# Side-chain swaps in a nanobody against lactoylglutathione lyase

The starting design is a nanobody modelled against several strands and adjoining loops of lactoylglutathione lyase, with all three binding loops (CDRs) taking part. Every structure here is a prediction, and each binding outcome is computed from those structures rather than measured.

Target sequence: MLNLNSVMIGTKQLKALGAFYEKVLGKPADMFDAENGFFGWQVGSGYFSVLEHSEMGGKAKDPGRVMLNFETPQVKEEFERIKALGAAVIRAPYEMGGGWIATLADPDGNYFQLVTPMP

Starting binder: EVQLVESGGGLVQPGGSLTLSCAASGSIGSILNSAWYRQAPGKKRELVAGINIIGTTKYADSVKGRFTISRDNAKNSVYLQMNSLRAEDTAVYYCAVIVLNGRFTYHWGQGTLVTVSS

A model of the two together, with the target as the first chain:
Amino acid sequence: MLNLNSVMIGTKQLKALGAFYEKVLGKPADMFDAENGFFGWQVGSGYFSVLEHSEMGGKAKDPGRVMLNFETPQVKEEFERIKALGAAVIRAPYEMGGGWIATLADPDGNYFQLVTPMP
Amino acid sequence: EVQLVESGGGLVQPGGSLTLSCAASGSIGSILNSAWYRQAPGKKRELVAGINIIGTTKYADSVKGRFTISRDNAKNSVYLQMNSLRAEDTAVYYCAVIVLNGRFTYHWGQGTLVTVSS
């Protein structure tokens, strides 16, 4: 039996990417080490981290291949807040399946989505 | 609980070499980041070298090309190979790790003294 415990994003721009996710998640990292290069959060029941990866240069080549979905009952409000933080807009909020979904990109160009929690 | 024990410090002549070891024991979850720090008398503690779970390393400018950090996951150990030692490398060296075991925690060893002197 497998359990999806955590997601790690490797980056060459840790300071920028970490600061971006602190603002998106609305809280400082639960574990932060600027010198050794680590940001970590508990997000719901899982863990999300950003860490240095010397071979991860540039923007994501196929950014829609893997997308993180963050649940929120307030997709439109969260979209406007995160857009105002400077996130690239990939697709503005639209209705799907009784809920809302929006797609944005982080400073490395990775797509992530805001999605309504489904019952 | 996690305990870190550093070893390998001592007195060495300029130009000499030492290997520092840091062994982790206890309820060790995933070690995400490991680092060696040092503190010389009257100075702030500074990062010397780091290695993370991906294998990415980083070094202070003052030690690049002379020091190498490595790890042995089977032994839960982190090493610092110090070559071409200089008087300014004299300090107490500390091992530190970030661990995920139900939550993120940060742990430090008690330190090992390195003295570089003629």

Numbering runs sequentially along each chain, without an antibody scheme. CDR1 sits by target Met8, Asn36 and Phe38, CDR2 follows target Leu51 to Ser54, and CDR3 covers the surface around target Met31, Phe38 and Tyr47. Each variant swaps binder residues in the baseline, meaning the best design so far, and replaces it only by ranking higher.

## 1. Gly50→Ile

Gly50 in CDR2 only grazes target Asn36. With isoleucine here, would the predicted complex be more or less stable?

Less stable, and no reliable pose emerges. A branched side chain may not fit where glycine sits.

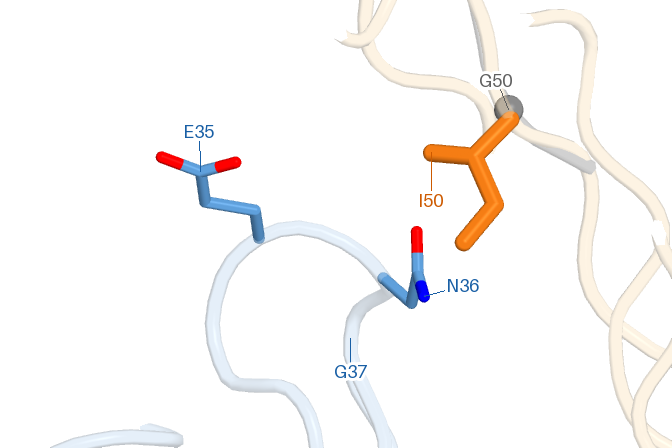
Gly50→Ile, with the old residue gray, the new one orange, and target Glu35, Asn36 and Gly37 blue. Dashes in these pictures mark polar contacts in a single prediction; the discussion ignores those that don't recur across predictions.

## 2. Asn33→Asp

Asn33 in CDR1 hydrogen-bonds to the target's Asn36 backbone and rests against its Phe38. Would aspartate be preferred?

No, the baseline is predicted to bind far better. The variant's placement is uncertain, but burying a charge beside an aromatic ring is plausibly costly.

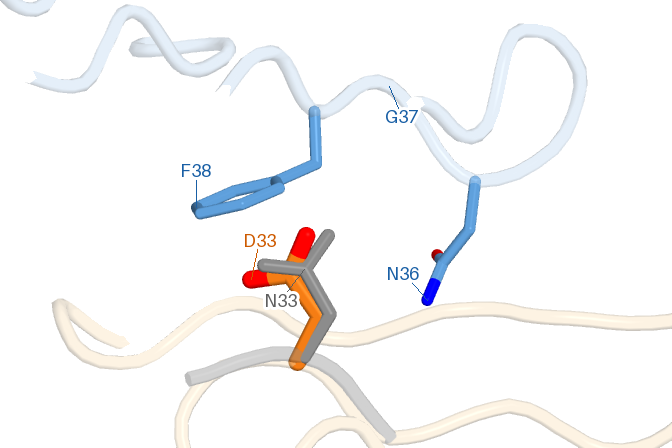
Asn33→Asp, laid onto the baseline's pose, with target Asn36, Gly37 and Phe38.

## 3. Ile53→Gln

Ile53 in CDR2 lies against target Met8. What is the call on glutamine: keep, cut or indifferent?

Cut, as predicted binding worsens. No dependable pose results, though methionine probably suits a nonpolar neighbour better than an amide.

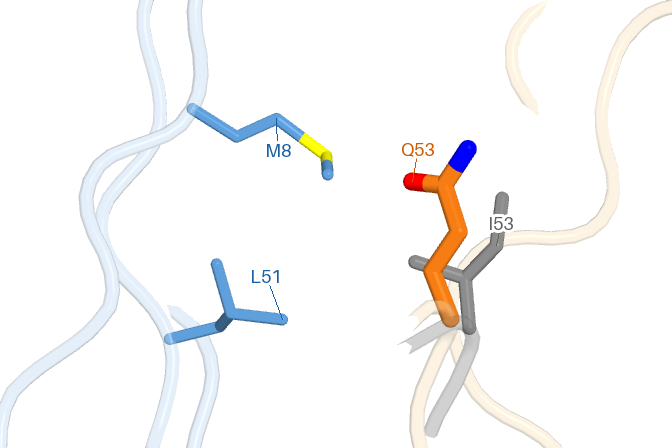
Ile53→Gln with target Met8 and Leu51.

## 4. Leu100→Ile

Leu100 in CDR3 leans on target Tyr47. Is isoleucine expected to strengthen binding?

No, it is probably neutral, so leucine stays. Isoleucine meets the same tyrosine, apparently offering an equivalent hydrophobic surface.

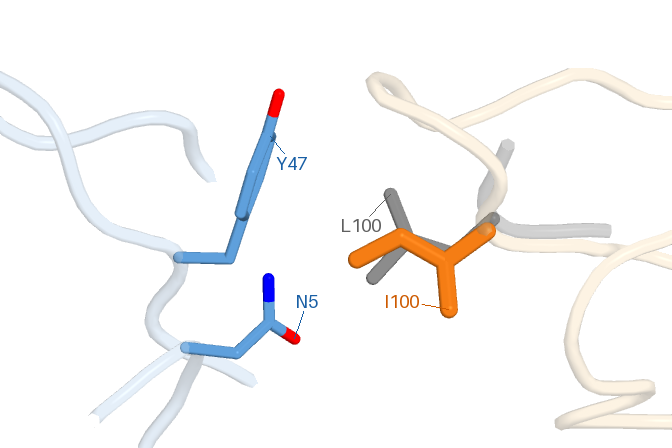
Leu100→Ile with target Asn5 and Tyr47.

## 5. Asn33→Ile

Binder Asn33 touches target Phe38 and bonds to the target's Asn36 backbone. Is isoleucine a gain, a loss or a wash?

A predicted gain, and it enters the baseline. Ile33 packs against both residues without the hydrogen bond. Binder Ser34 also loses its bond to target Asn36, while framework Tyr37 gains bonds to target Glu35 and Asn36. Nonpolar packing beside the ring, with this rearrangement, seems to outweigh the losses.

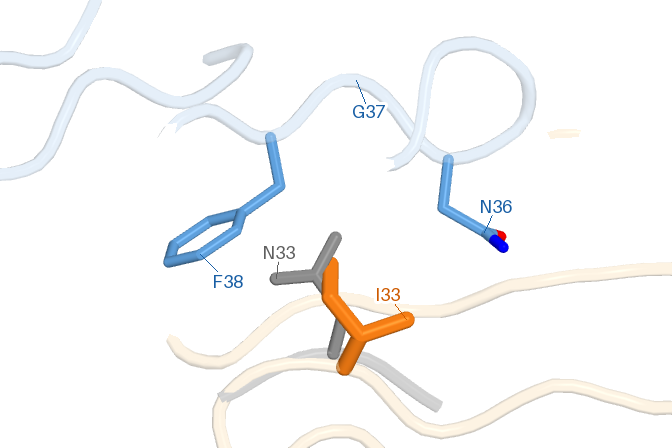
Asn33→Ile with target Asn36, Gly37 and Phe38.

## 6. Phe104→Trp

Phe104 in CDR3 nestles among target Met31, Phe38, Gly40, Trp41 and Tyr47. Which way, if any, does tryptophan move predicted binding?

Downward. It keeps those partners and reaches target Ser49, but binder Tyr37 loses its bond to target Glu35. The larger ring may fit less comfortably despite touching more.

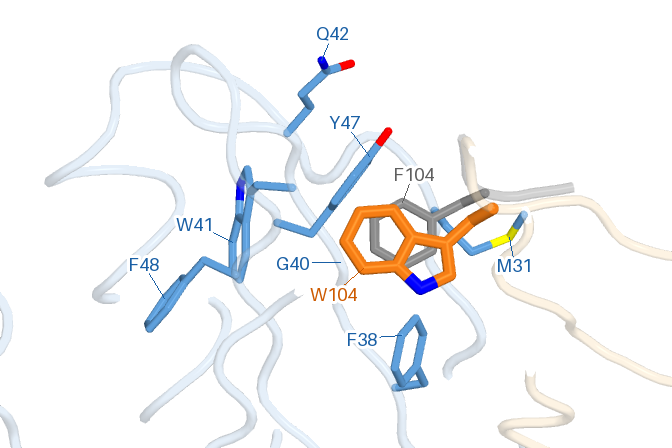
Phe104→Trp with target Met31, Phe38, Gly40, Trp41 and Tyr47.

## 7. Ile98→Trp

Ile98 in CDR3 contacts target Met31, Asp33 and Phe38. Would tryptophan make the modelled complex more or less stable?

About equally stable, leaving the baseline unchanged. Trp98 hydrogen-bonds to target Asp33 but leaves target Phe38. Elsewhere, new contacts appear while bonds to target Glu35 vanish, so the changes may cancel.

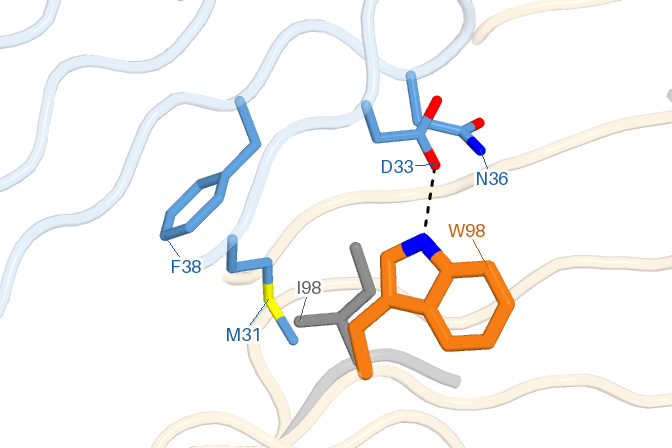
Ile98→Trp with target Met31, Asp33, Asn36 and Phe38.

## 8. Phe104→Tyr and Thr105→Asp

Binder Phe104 occupies the target's aromatic patch, and its neighbour Thr105 brushes target Met31. Would this variant be preferred over the baseline?

No, neither is predicted to bind better. Tyr104 retains the ring's contacts and Asp105 remains peripheral, although binder Tyr37 and Ile98 release target Glu35 and Phe38, respectively. Preserving the six-membered ring probably preserves the fit.

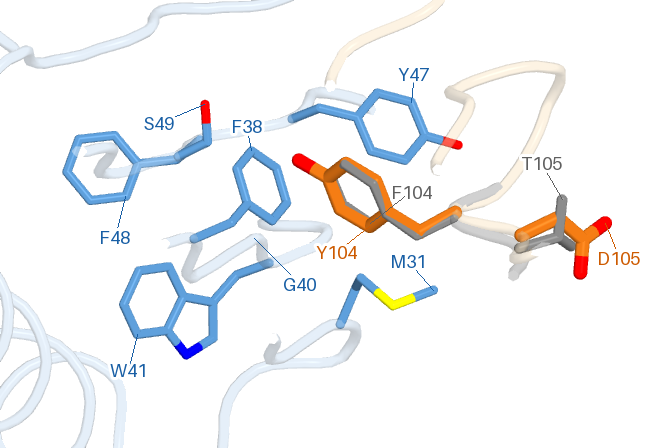
Phe104→Tyr and Thr105→Asp with target Met31, Phe38, Trp41 and Tyr47.

## 9. Asn52→His

Asn52 in CDR2 touches target Leu51 and bonds to the target's Glu52 backbone. For histidine, is it keep, cut or indifferent?

Cut, because computed binding weakens. His52 holds those contacts and adds a bond to the target's Asn36 backbone, but binder Thr56 loses its hold on target Glu52. The ring may displace this neighbour.

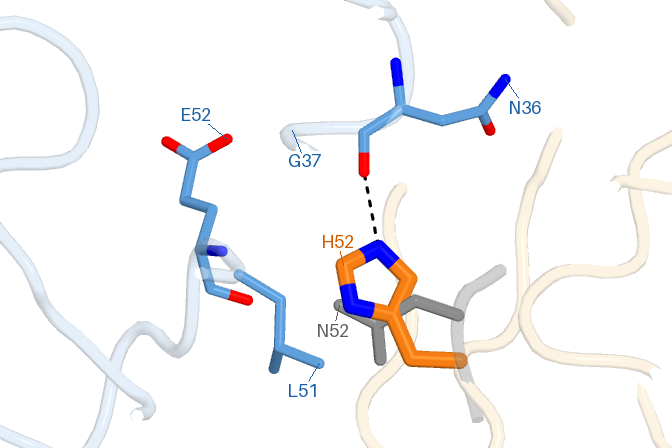
Asn52→His with target Asn36, Gly37, Leu51 and Glu52.

## 10. Leu32→Phe and Phe104→Pro

Leu32 in CDR1 meets target Phe38, part of the patch beneath binder Phe104. Are these swaps likely to strengthen predicted binding?

No, they weaken it greatly, leaving no trustworthy pose. Proline removes the aromatic ring and constrains the loop, while Phe32 could crowd its surroundings. Either or both may be responsible.

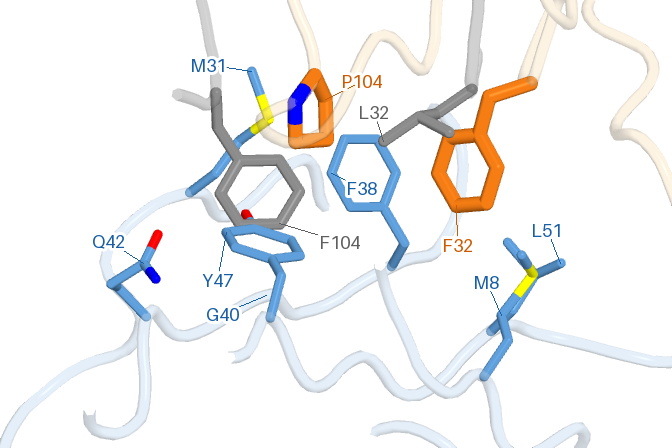
Leu32→Phe and Phe104→Pro with target Met8, Met31, Phe38 and Tyr47.

## 11. Phe104→Ser

Binder Phe104 spans target Met31, Phe38, Gly40, Trp41 and Tyr47. Does serine bring a gain, a loss or a wash?

A predicted loss. Ser104 reaches only target Met31 and Tyr47, hydrogen-bonding to the latter, while binder Gly102 loses its own bond to that tyrosine. A small polar group apparently cannot replace the ring's broad packing.

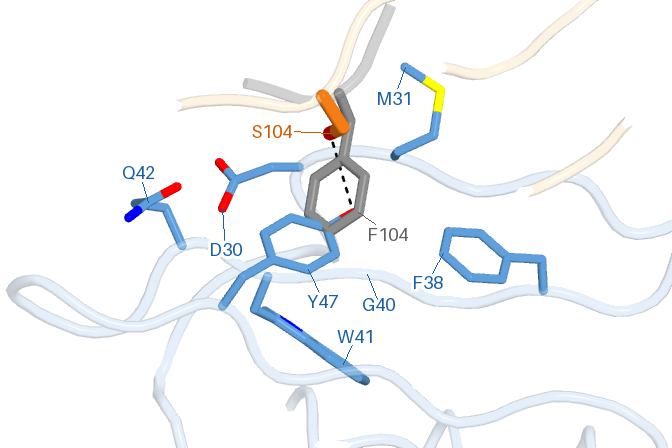
Phe104→Ser with target Met31, Phe38, Gly40, Trp41 and Tyr47.

## 12. Ile54→Phe

Ile54 in CDR2 rests on target Leu51 and His53. In which direction, if any, does phenylalanine shift modelled binding?

Upward, and the swap is carried forward. Phe54 keeps both partners and extends to target Ile9 and Gly10. Covering more strand surface probably compensates for hydrogen bonds lost by binder Tyr37 and Thr56.

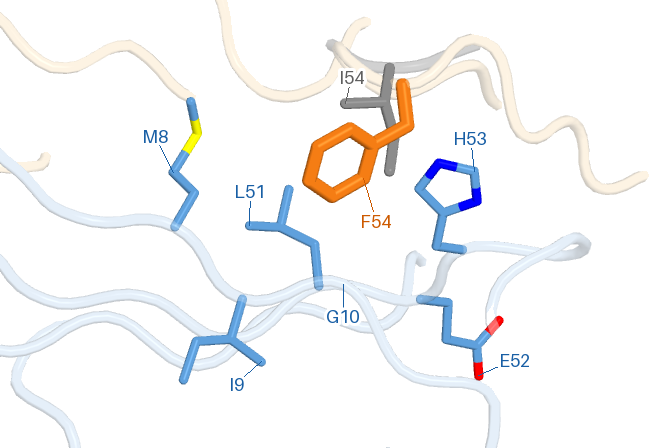
Ile54→Phe with target Ile9, Gly10, Leu51 and His53.

## 13. Gly50→Ala and Phe104→Arg

Binder Gly50 skims target Asn36, while binder Phe104 fills the aromatic patch. Would these swaps leave the predicted complex more or less stable?

Far less stable, with no convincing placement. Arginine brings charge to a largely nonpolar site and alanine may crowd a tight spot, but their effects cannot be separated.

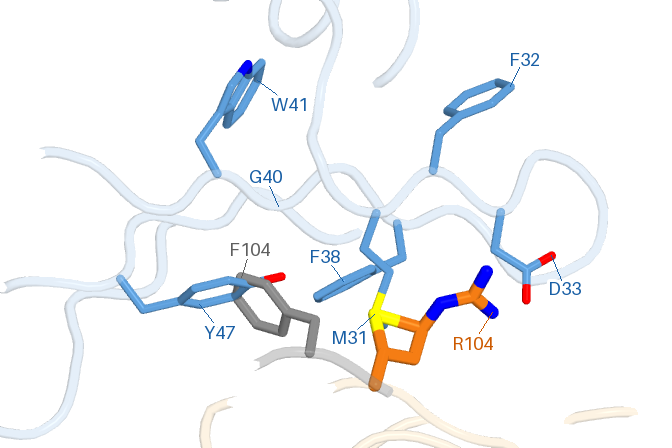
Phe104→Arg with target Met31, Asp33, Phe38, Trp41 and Tyr47.

## 14. Ile98→Leu and Arg103→Gly

In CDR3, Ile98 touches target Met31, Asp33 and Phe38, while Arg103 scarcely meets target Tyr47. Would this variant be preferred?

Yes, it is predicted to bind better and becomes the baseline. Leu98 keeps only target Met31 and Phe38, and the Gly103 backbone bonds to target Tyr47. Binder Thr56 regains its bond to target Glu52, while binder Lys58 releases target Glu35 and Asn36. Leucine's shape, glycine's flexibility or both could help.

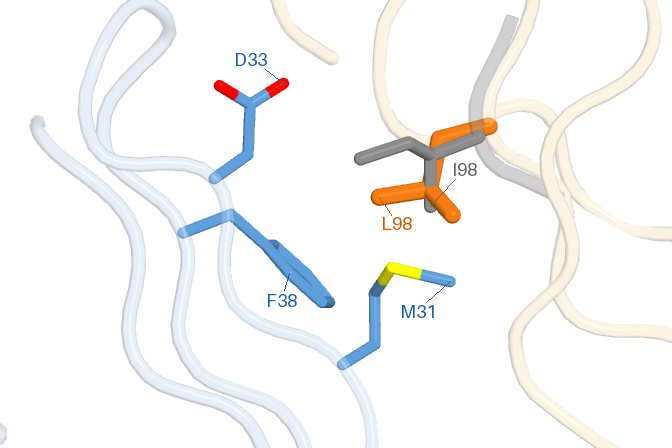
Ile98→Leu with target Met31, Asp33 and Phe38.

## 15. Ala35→Ile and Tyr106→Arg

Ala35 in CDR1 grazes target Asn36. Tyr106 in CDR3 lies against target Met31 and Asp33, hydrogen-bonding to the latter. Is the call keep, cut or indifferent?

Cut, since predicted binding declines. Ile35 presses on target Asn36, and Arg106 forms a salt bridge with target Asp33 but loses the ring's packing. That exposed charge pair may be a poor trade, or Ile35 may intrude.

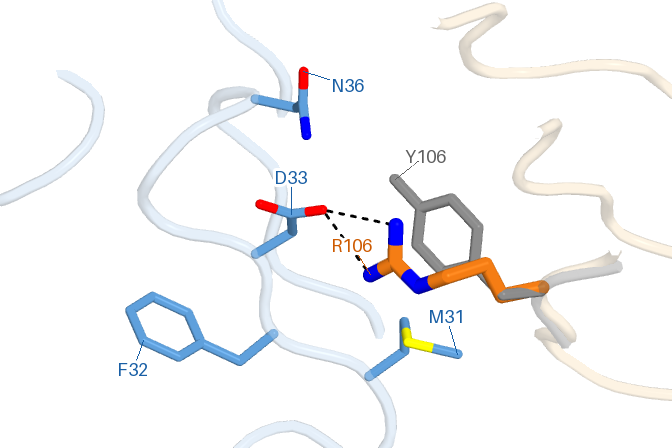
Tyr106→Arg with target Met31, Phe32, Asp33 and Asn36.

## 16. Lys58→Arg

Lys58 in CDR2 forms a salt bridge with target Glu52. Is arginine expected to strengthen binding?

No, it is probably neutral, and lysine stays. Arg58 keeps the bridge, bonds to the backbone of target Ala34 and Glu35, and touches target Asn36. The shared charge may matter more than these additions.

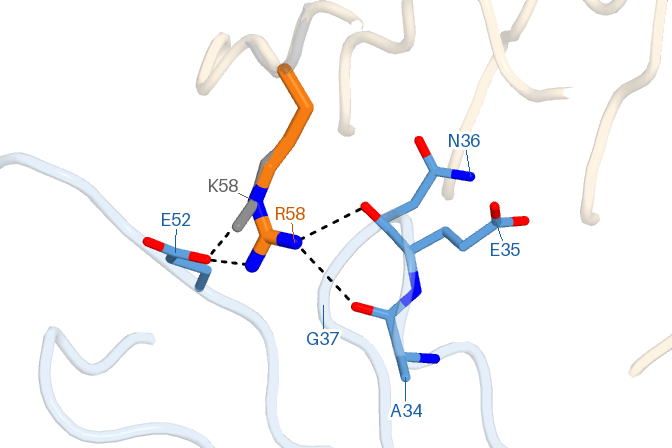
Lys58→Arg with target Ala34, Glu35, Asn36 and Glu52.

## 17. Ile33→Tyr and Leu100→Thr

Binder Ile33 sits against target Asn36 and Phe38, and binder Leu100 against target Tyr47. Is the pair of swaps a gain, a loss or a wash?

A large predicted loss. Tyr33 hydrogen-bonds to target Asn36 but leaves target Phe38, and Thr100 makes no lasting contact. Losing packing against both aromatics is a plausible cause, though each swap's share is unknown.

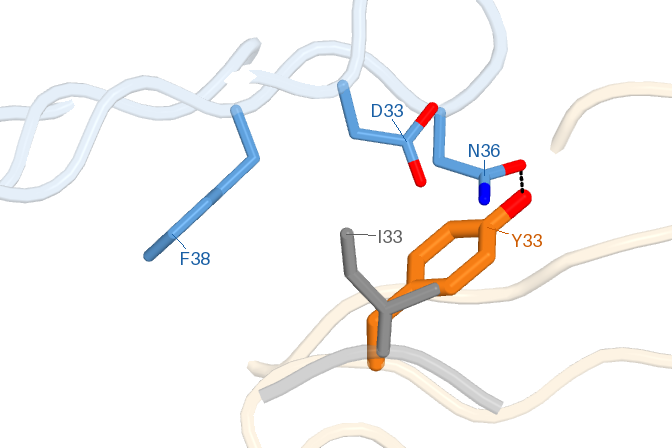
Ile33→Tyr with target Asp33, Asn36 and Phe38.

## 18. Ser30→Ile and Lys58→Arg

Ser30 in CDR1 has no consistent target contact, and binder Lys58 pairs with target Glu52. Which way, if any, does predicted binding move?

Neither way, so the baseline stands. Ile30 just brushes target Asn5, and Arg58 repeats its contacts from variant 16. Position 30 seems too peripheral to contribute much.

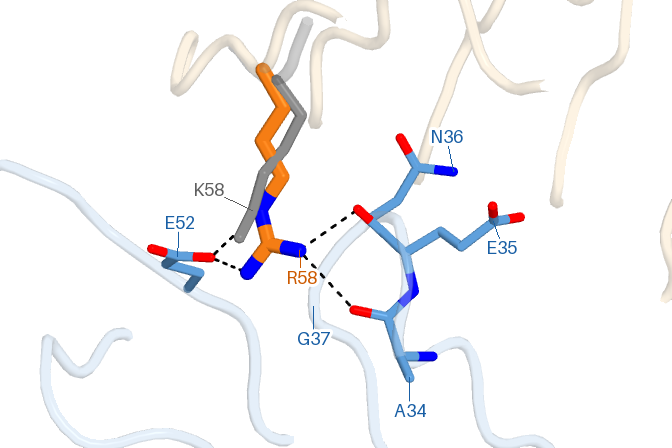
Lys58→Arg with target Ala34, Glu35, Asn36 and Glu52.

## What this target wants from a binder

The best design overall is variant 14, carrying Asn33→Ile, Ile54→Phe, Ile98→Leu and Arg103→Gly. It ranks far above the start, with a confidently predicted interface.

Final binder: EVQLVESGGGLVQPGGSLTLSCAASGSIGSILISAWYRQAPGKKRELVAGINIFGTTKYADSVKGRFTISRDNAKNSVYLQMNSLRAEDTAVYYCAVLVLNGGFTYHWGQGTLVTVSS

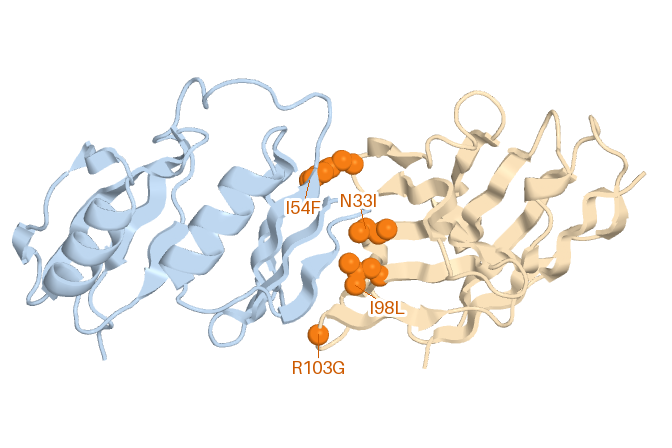
The final complex, with the target pale blue, the binder pale orange and side chains that differ from the start as orange spheres.

The predictions favor nonpolar side chains sized to their sites. On the binder, that means isoleucine at 33 beside target Phe38, isoleucine at 53 on target Met8, and phenylalanine at 54 reaching target Ile9 and Gly10. Position 104 does best with a six-membered aromatic ring, and position 100 takes leucine or isoleucine against target Tyr47. Position 98 tolerates different hydrophobic shapes, with leucine favored in combination with Gly103.

Around this core, the favored models keep binder Asn52 and Thr56 bonded to the target backbone, a positive charge at 58 facing target Glu52, and binder Tyr106 on target Met31 and Asp33.

The predictions disfavor isoleucine at binder position 50, histidine at 52, aspartate at 33, glutamine at 53, and tryptophan or serine at 104. Proline or arginine at 104, tyrosine at 33, threonine at 100 and arginine at 106 are also suspect, though seen only in paired swaps. Overall, the predictions favor keeping well-fitted hydrophobic packing over trading it for a new hydrogen bond or salt bridge.